Designing a minibinder against CsgC

The target is the curli assembly protein CsgC from Pusillimonas.

Target sequence: MNADTDLQVWLETQAQTRPGIIVPYVQSSHSTHLRYLLRTTVTRGGSSSRVSQGGMLEVPAGTAVPLPRLAVSQPDGQCRIELVLAEKKGSERHYEFDCASARPAAGY

Starting binder: MEEKEKYVVIEIDFENGIITLPPNTEIEYFEEDGIIYIKIIVTTKGKKKEFEFFRKKEDDGKLRFKIKL

A model of the two together, with the target as the first chain:
Amino acid sequence: MNADTDLQVWLETQAQTRPGIIVPYVQSSHSTHLRYLLRTTVTRGGSSSRVSQGGMLEVPAGTAVPLPRLAVSQPDGQCRIELVLAEKKGSERHYEFDCASARPAAGY
Amino acid sequence: MEEKEKYVVIEIDFENGIITLPPNTEIEYFEEDGIIYIKIIVTTKGKKKEFEFFRKKEDDGKLRFKIKL
């Protein structure tokens, strides 16, 4: 099954200046428009909070495009990110990440 | 005894990509056709309150909401 060969999704953290900022990126082999739904859930001491973000994303072929923008600042609990992406006539693609799995941004 | 007004402060900084999440709060943020729709759900004493806002994206750099519970 080659479902993910034309889309790649990952998380990056701002390693140098802004701890706790995590940015999802999408890269596609083809130019496309994606509808996205991004959920960030933080669980702390028996309470939870969630940010859901949705919209349309233009993804030029071969370009890593950041998703918006609601990085959770200073969480003191468990942080998970769920992402759903859909092309206009495509099936939904689901991704789940632990925020701790974010890789360092390519910075110098 | 004075009943102190409670409120939630939510700040969205689009330039830096940051939101501060208050406890027991759900935020739905959707952007479509240059319009930003924001729904905020706060749970207090087992009850949910919902608040909806609309803004044009061009008005944004930093959005701050102060919501009375």

All structures and outcomes here are computed predictions of the interface, and none has been checked by experiment.

Q: What happens with phenylalanine in place of the binder's Ile19 and glutamate in place of its Pro23?

A: The mutant underperforms the starting design in silico. Ile19, on the binder's second strand, rests against target Val51 and Leu70 and pairs its backbone with Ala71, while loop residue Pro23 only grazes the target. The mutant cannot be placed reliably, and neither substitution can be blamed alone.

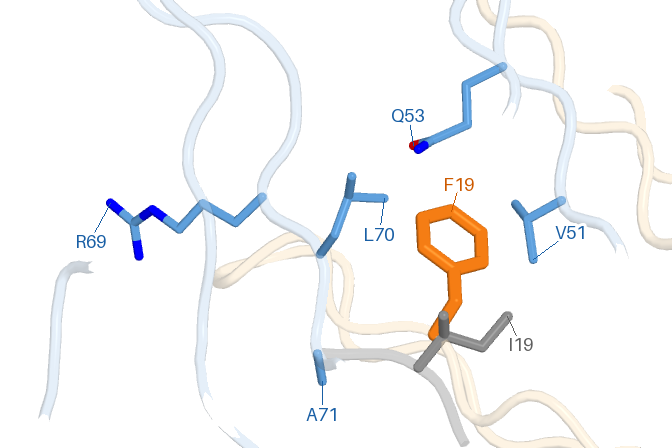
Phenylalanine in place of Ile19 near target Val51, Leu70 and Ala71, with the old side chain gray, the new one orange and target residues blue. Here and below, any dashes link polar atoms that lie close in one sampled model; a bond that most other predictions lack is treated as absent in the text.

Q: How does tryptophan in place of Thr25, on the binder's third strand, fare?

A: It underperforms in silico. Thr25 makes a backbone hydrogen bond with target Arg50, and with tryptophan no dependable binding geometry emerges. The bulky ring may interfere with the pairing of the strands.

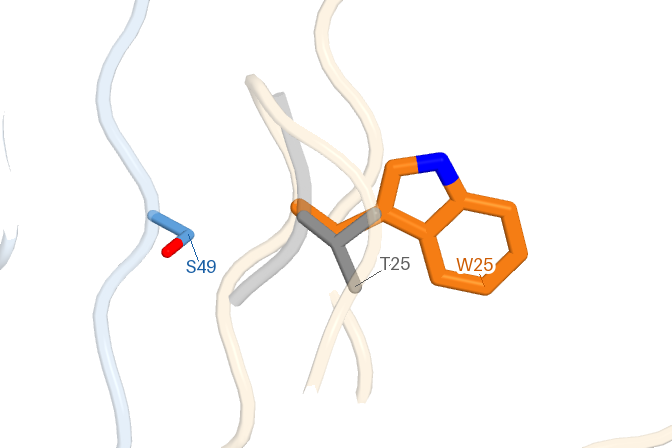
Tryptophan in place of Thr25, beside target Ser49.

Q: What about serine in place of binder Asn16, with isoleucine in place of Phe30?

A: The computed result is level with the current lead, still the starting design. Asn16 hydrogen-bonds to target Arg18, whereas serine merely brushes Arg69. Phe30 covers target Leu37, Gln53 and Gly54, whereas isoleucine reaches only Gly54. The lost contacts seem dispensable here, but the substitutions are not kept.

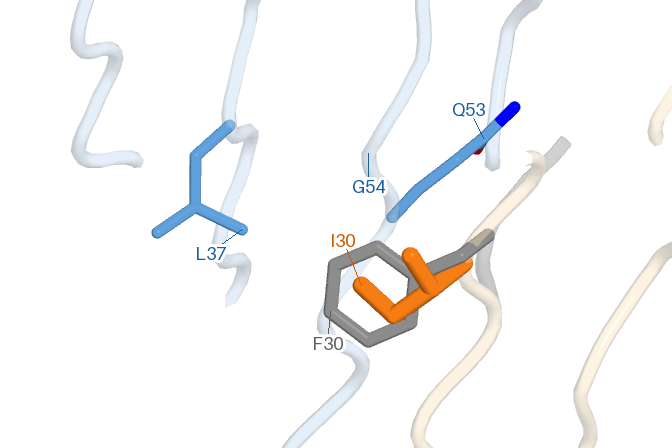
Isoleucine in place of Phe30, with target Leu37, Gln53 and Gly54.

Q: Suppose the binder's third strand carries methionine in place of Glu28 and tryptophan in place of Tyr29?

A: Performance in silico is about the same, and the current lead stays. Either residue at 28 hardly meets target Ser52. Tryptophan retains the backbone bonds to target Ser52 and Gly54 and the contact with Gln53, and it reaches Leu70 to no evident benefit.

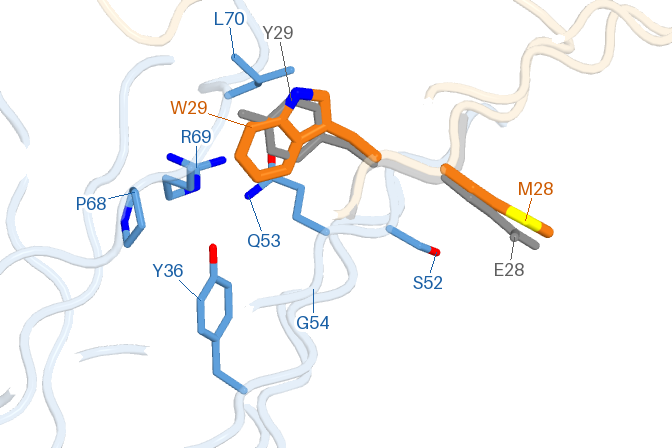
Methionine in place of Glu28 and tryptophan in place of Tyr29, near target Ser52, Gln53, Gly54 and Leu70.

Q: What does glutamine in place of the binder's loop residue Pro22 do?

A: It roughly ties the current lead in silico and is set aside. Both residues bond to target Ser49 through their backbone, which may explain why the side chain can change.

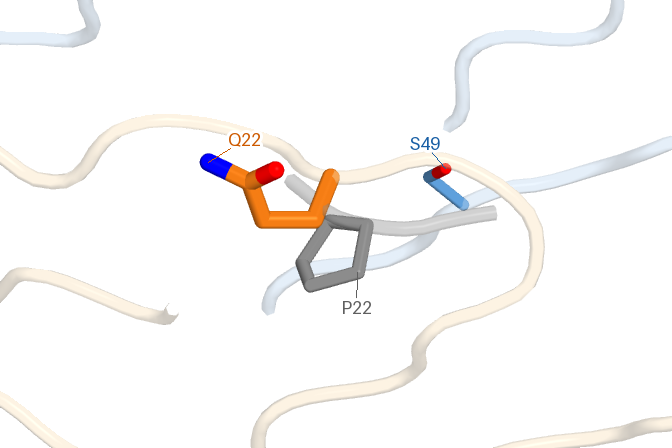
Glutamine in place of Pro22, beside target Ser49.

Q: And arginine in place of Ile27, on the binder's third strand?

A: This mutant underperforms by a wide margin in silico. Ile27 pairs its backbone with target Arg50 and Ser52 and leans on Val51. No trustworthy complex is predicted with arginine, plausibly because a long, charged side chain suits this nonpolar spot poorly.

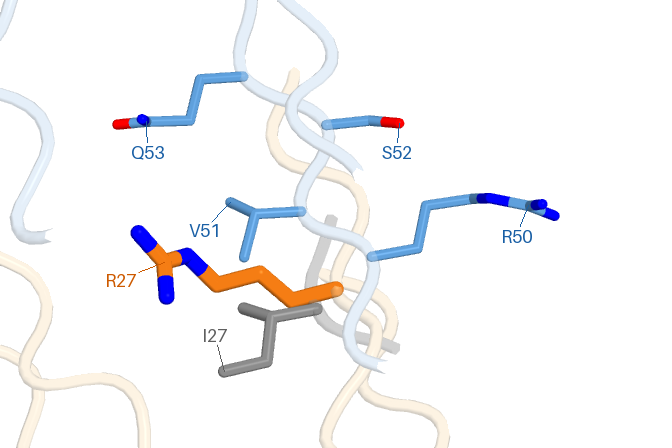
Arginine in place of Ile27, with target Arg50, Val51 and Ser52.

Q: How does the binder respond to glutamine in place of Leu21 and serine in place of Pro22?

A: In silico, it underperforms. Leu21 nestles against target Val42, Ser49, Arg50 and Val51, and the loop's backbone bonds to Arg44 and Ser49. The mutant's placement is uncertain. A polar amide near the valines could be unfavorable, though the serine may also contribute.

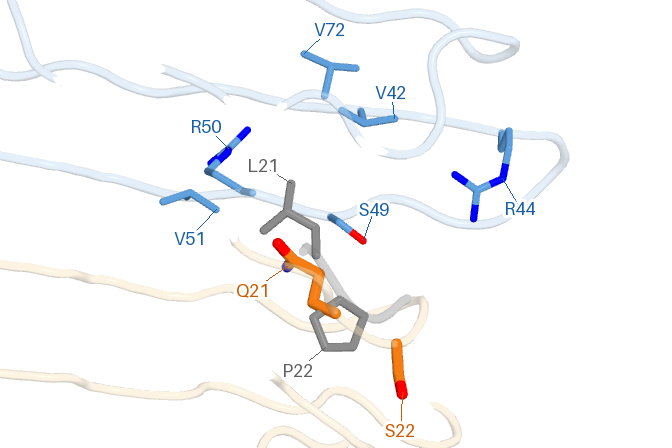
Glutamine in place of Leu21 and serine in place of Pro22, near target Val42, Arg44, Ser49 and Val51.

Q: What comes of tryptophan in place of binder Phe30?

A: The prediction hardly moves, so phenylalanine stays. The larger ring keeps target Gly54 but gives up Leu37 and Qln53's neighborhood, and binder Ile19 loses touch with target Val51. As with isoleucine, reduced packing at position 30 appears tolerable.

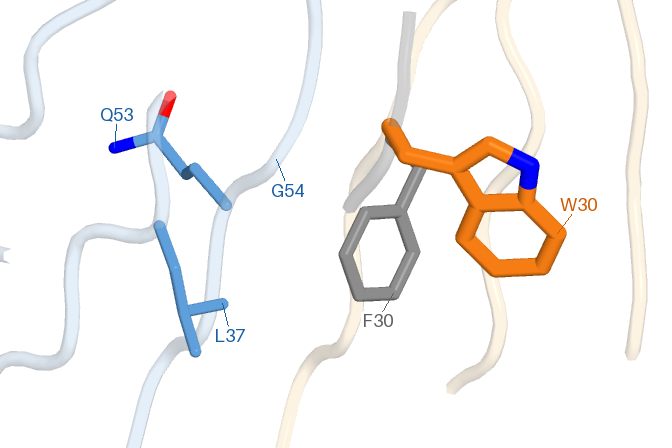
Tryptophan in place of Phe30, with target Leu37, Gln53 and Gly54.

Q: What if the binder's loop has leucine in place of Pro22 and serine in place of Asn24?

A: It underperforms heavily in silico. Both original residues bond through their backbones to target Ser49, and Asn24 also pairs with Ser48. The mutant finds no convincing position on the target, perhaps because the loop's preferred shape changes.

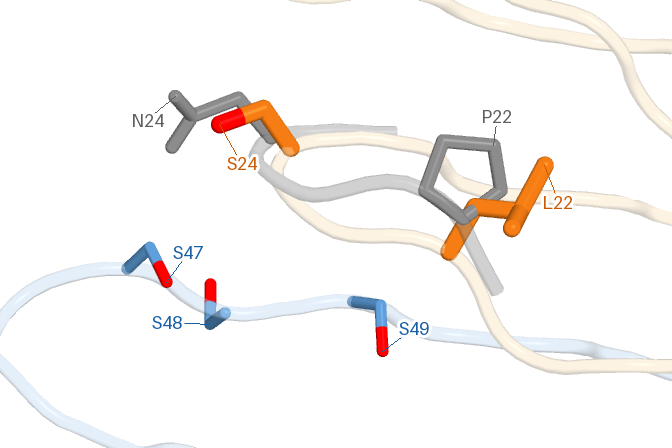
Leucine in place of Pro22 and serine in place of Asn24, beside target Ser47, Ser48 and Ser49.

Q: How about alanine in place of binder Leu21?

A: The mutant outperforms the starting design in silico and becomes the current lead. Alanine gives up leucine's packing and only skims target Ser49, Arg50 and Val51. Binder Pro22 and Asn24 also lose their bonds to target Ser49, and Tyr29 its packing against Gln53. These losses do not explain the gain.

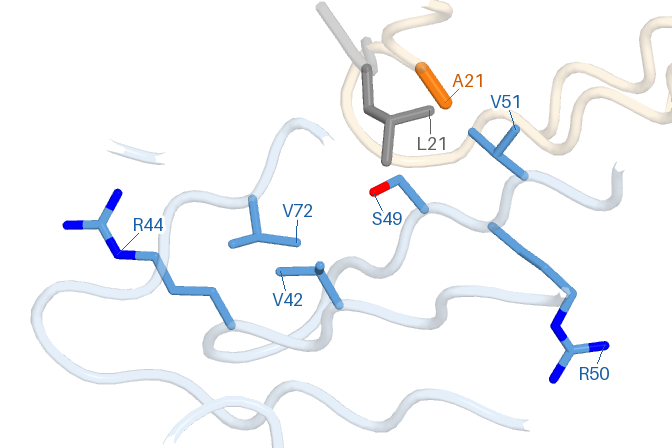
Alanine in place of Leu21, near target Val42, Ser49, Arg50 and Val51.

Q: On the binder's second strand, what follows from asparagine in place of Gly17 and leucine in place of Ile18?

A: The pair outperforms the current lead in silico, and both are carried forward. Where glycine scarcely met target Arg69, Asn17 pairs with its backbone and rests on Pro68. Ile18 packed only against target Arg69 in the preceding lead, while Leu18 adds Ile21, Leu70 and Ala71. Binder Asn16 also gains a hydrogen bond to Arg69. Better strand pairing and broader nonpolar contact may both help.

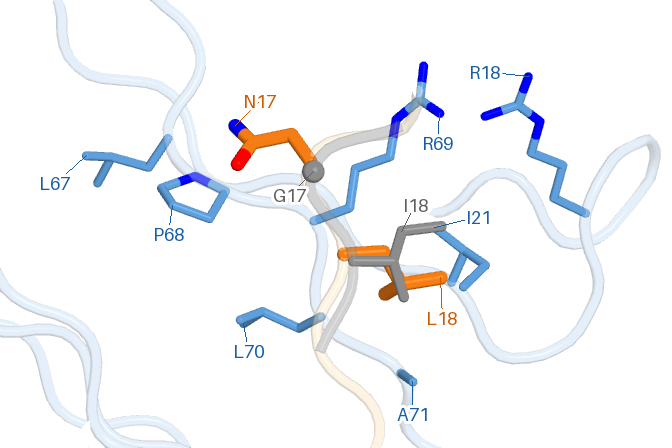
Asparagine in place of Gly17 and leucine in place of Ile18, with target Ile21, Pro68, Arg69, Leu70 and Ala71.

Q: What is the effect of leucine in place of binder Ile27, with glutamate in place of binder Arg55?

A: The mutant greatly underperforms in silico. Leucine keeps the backbone bonds to target Arg50 and Ser52 and touches Val51, which Ile27 does not in this lead, but binder Leu18 loses target Leu70. Position 55, on the fifth strand, has no lasting target contact either way. The contacts leave so large a drop unexplained.

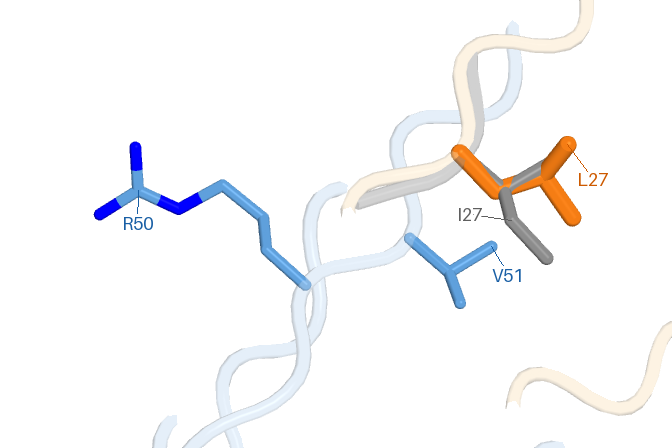
Leucine in place of Ile27, beside target Arg50 and Val51.

Q: What if leucine in place of binder Ile27 comes instead with valine in place of Thr25?

A: In silico this also underperforms badly. Both positions keep their backbone pairing, leucine meets target Val51, and binder Glu26 gains a salt bridge to target Arg50. Meanwhile binder Leu18 and Asn24 lose their packing against target Leu70 and Ser47, respectively. Suspicion falls on the shared leucine, though it is not tested alone.

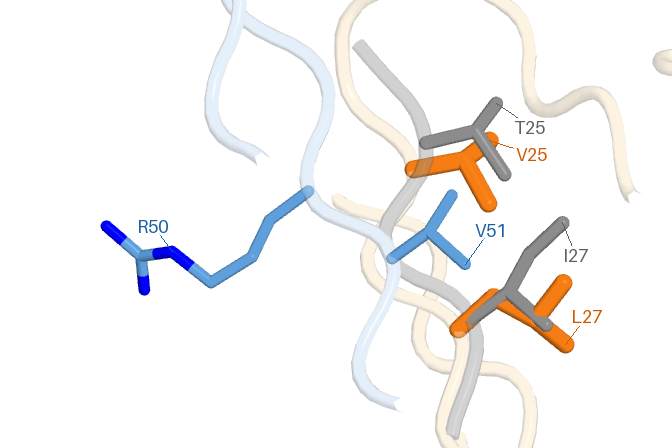
Leucine in place of Ile27 and valine in place of Thr25, beside target Arg50 and Val51.

Q: How do glutamate in place of Asn16 and tyrosine in place of Ala21, both in binder loops, fare?

A: Together they outperform the current lead in silico, and both are kept. Glu16 trades a hydrogen bond to target Arg69 for salt bridges to Arg18 and Arg69. Tyr21 lies against target Ser49, Val51 and Ala71 and hydrogen-bonds to the Ala71 backbone, where alanine made only glancing contacts. Binder Pro22 and Asn24 regain their bonds to target Ser49, although binder Leu18, Ile19 and Glu26 each shed some packing. The charge match, the ring or both could account for the gain.

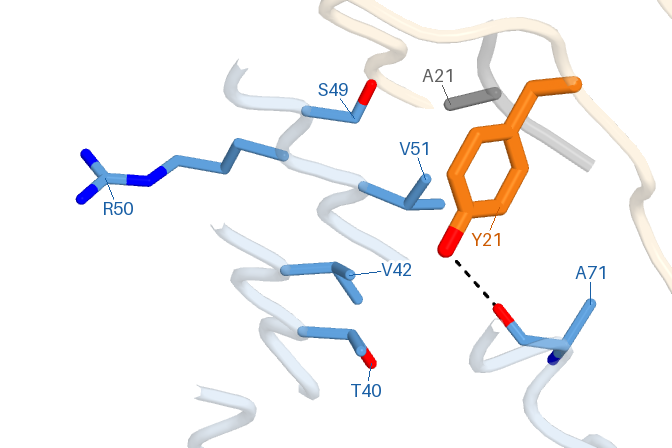
Tyrosine in place of Ala21, near target Ser49, Val51 and Ala71.

Q: What about phenylalanine in place of binder Leu18 and glutamine in place of Tyr29?

A: The mutant underperforms sharply in silico. Leu18 fits against target Ile21, Arg69 and Ala71, whereas phenylalanine just grazes Arg18 and Arg69. Gln29 preserves the backbone pairing. Elsewhere, binder Glu16 loses its salt bridge to target Arg18, Ile19 its contact with Gln53, and Tyr21 its bond to Ala71. The rigid ring may unsettle its neighbors, but a cost from glutamine cannot be excluded.

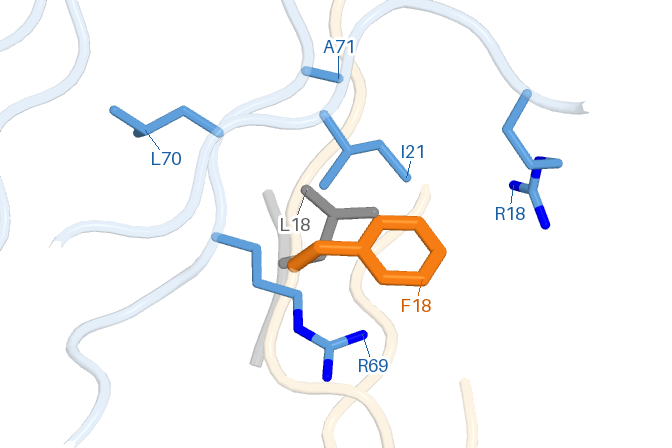
Phenylalanine in place of Leu18, with target Arg18, Ile21, Arg69 and Ala71.

Q: What results from leucine in place of binder Ile27 and lysine in place of Glu31?

A: This mutant underperforms the current lead in silico. Position 27 still engages target Arg50, Val51 and Ser52, and position 31 still pairs with Gly54, so the contacts offer no explanation. Every mutant containing Leu27 does worse, possibly because beta-branched isoleucine favors a strand more than leucine does.

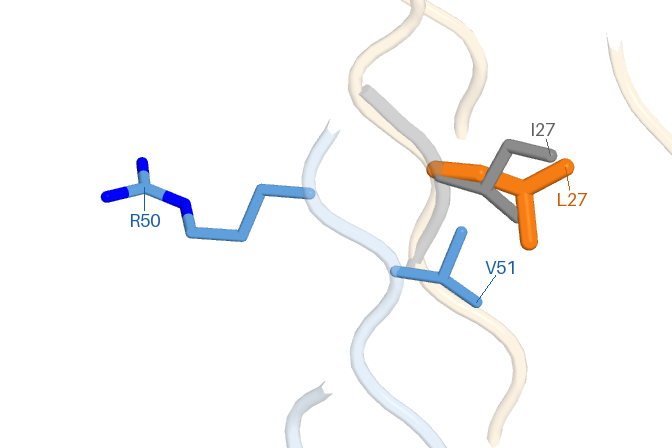
Leucine in place of Ile27, with target Arg50 and Val51.

The best design overall carries Glu16, Asn17, Leu18 and Tyr21. It far outperforms the starting design in silico, and its interface is predicted with confidence.

Final binder: MEEKEKYVVIEIDFEENLITYPPNTEIEYFEEDGIIYIKIIVTTKGKKKEFEFFRKKEDDGKLRFKIKL

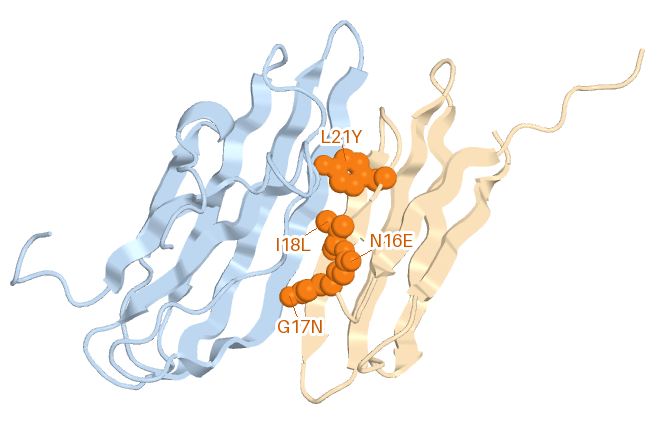
The final complex, with the target pale blue, the binder pale orange and side chains that differ from the start as orange spheres.

The predictions favor a binder whose positions 24, 25, 27, 29 and 31 pair backbone to backbone with the target strand from Ser48 to Gly54, with isoleucine at 27 against target Val51. Alongside, they favor an acidic residue at binder position 16 near target Arg18 and Arg69, asparagine at 17 pairing with Arg69, leucine at 18 against target Ile21 and Ala71, and tyrosine at 21 reaching Val51 and Ala71. These four arrive in pairs, so their individual worth is uncertain, and even alanine outperforms leucine at 21. Binder position 30 accepts several large nonpolar side chains.

In the binder, the predictions disfavor tryptophan at 25, arginine at 27 and probably leucine at 27. On the weaker evidence of paired substitutions, they also argue against phenylalanine at 18 or 19, glutamine at 21, and leucine at 22 combined with serine at 24.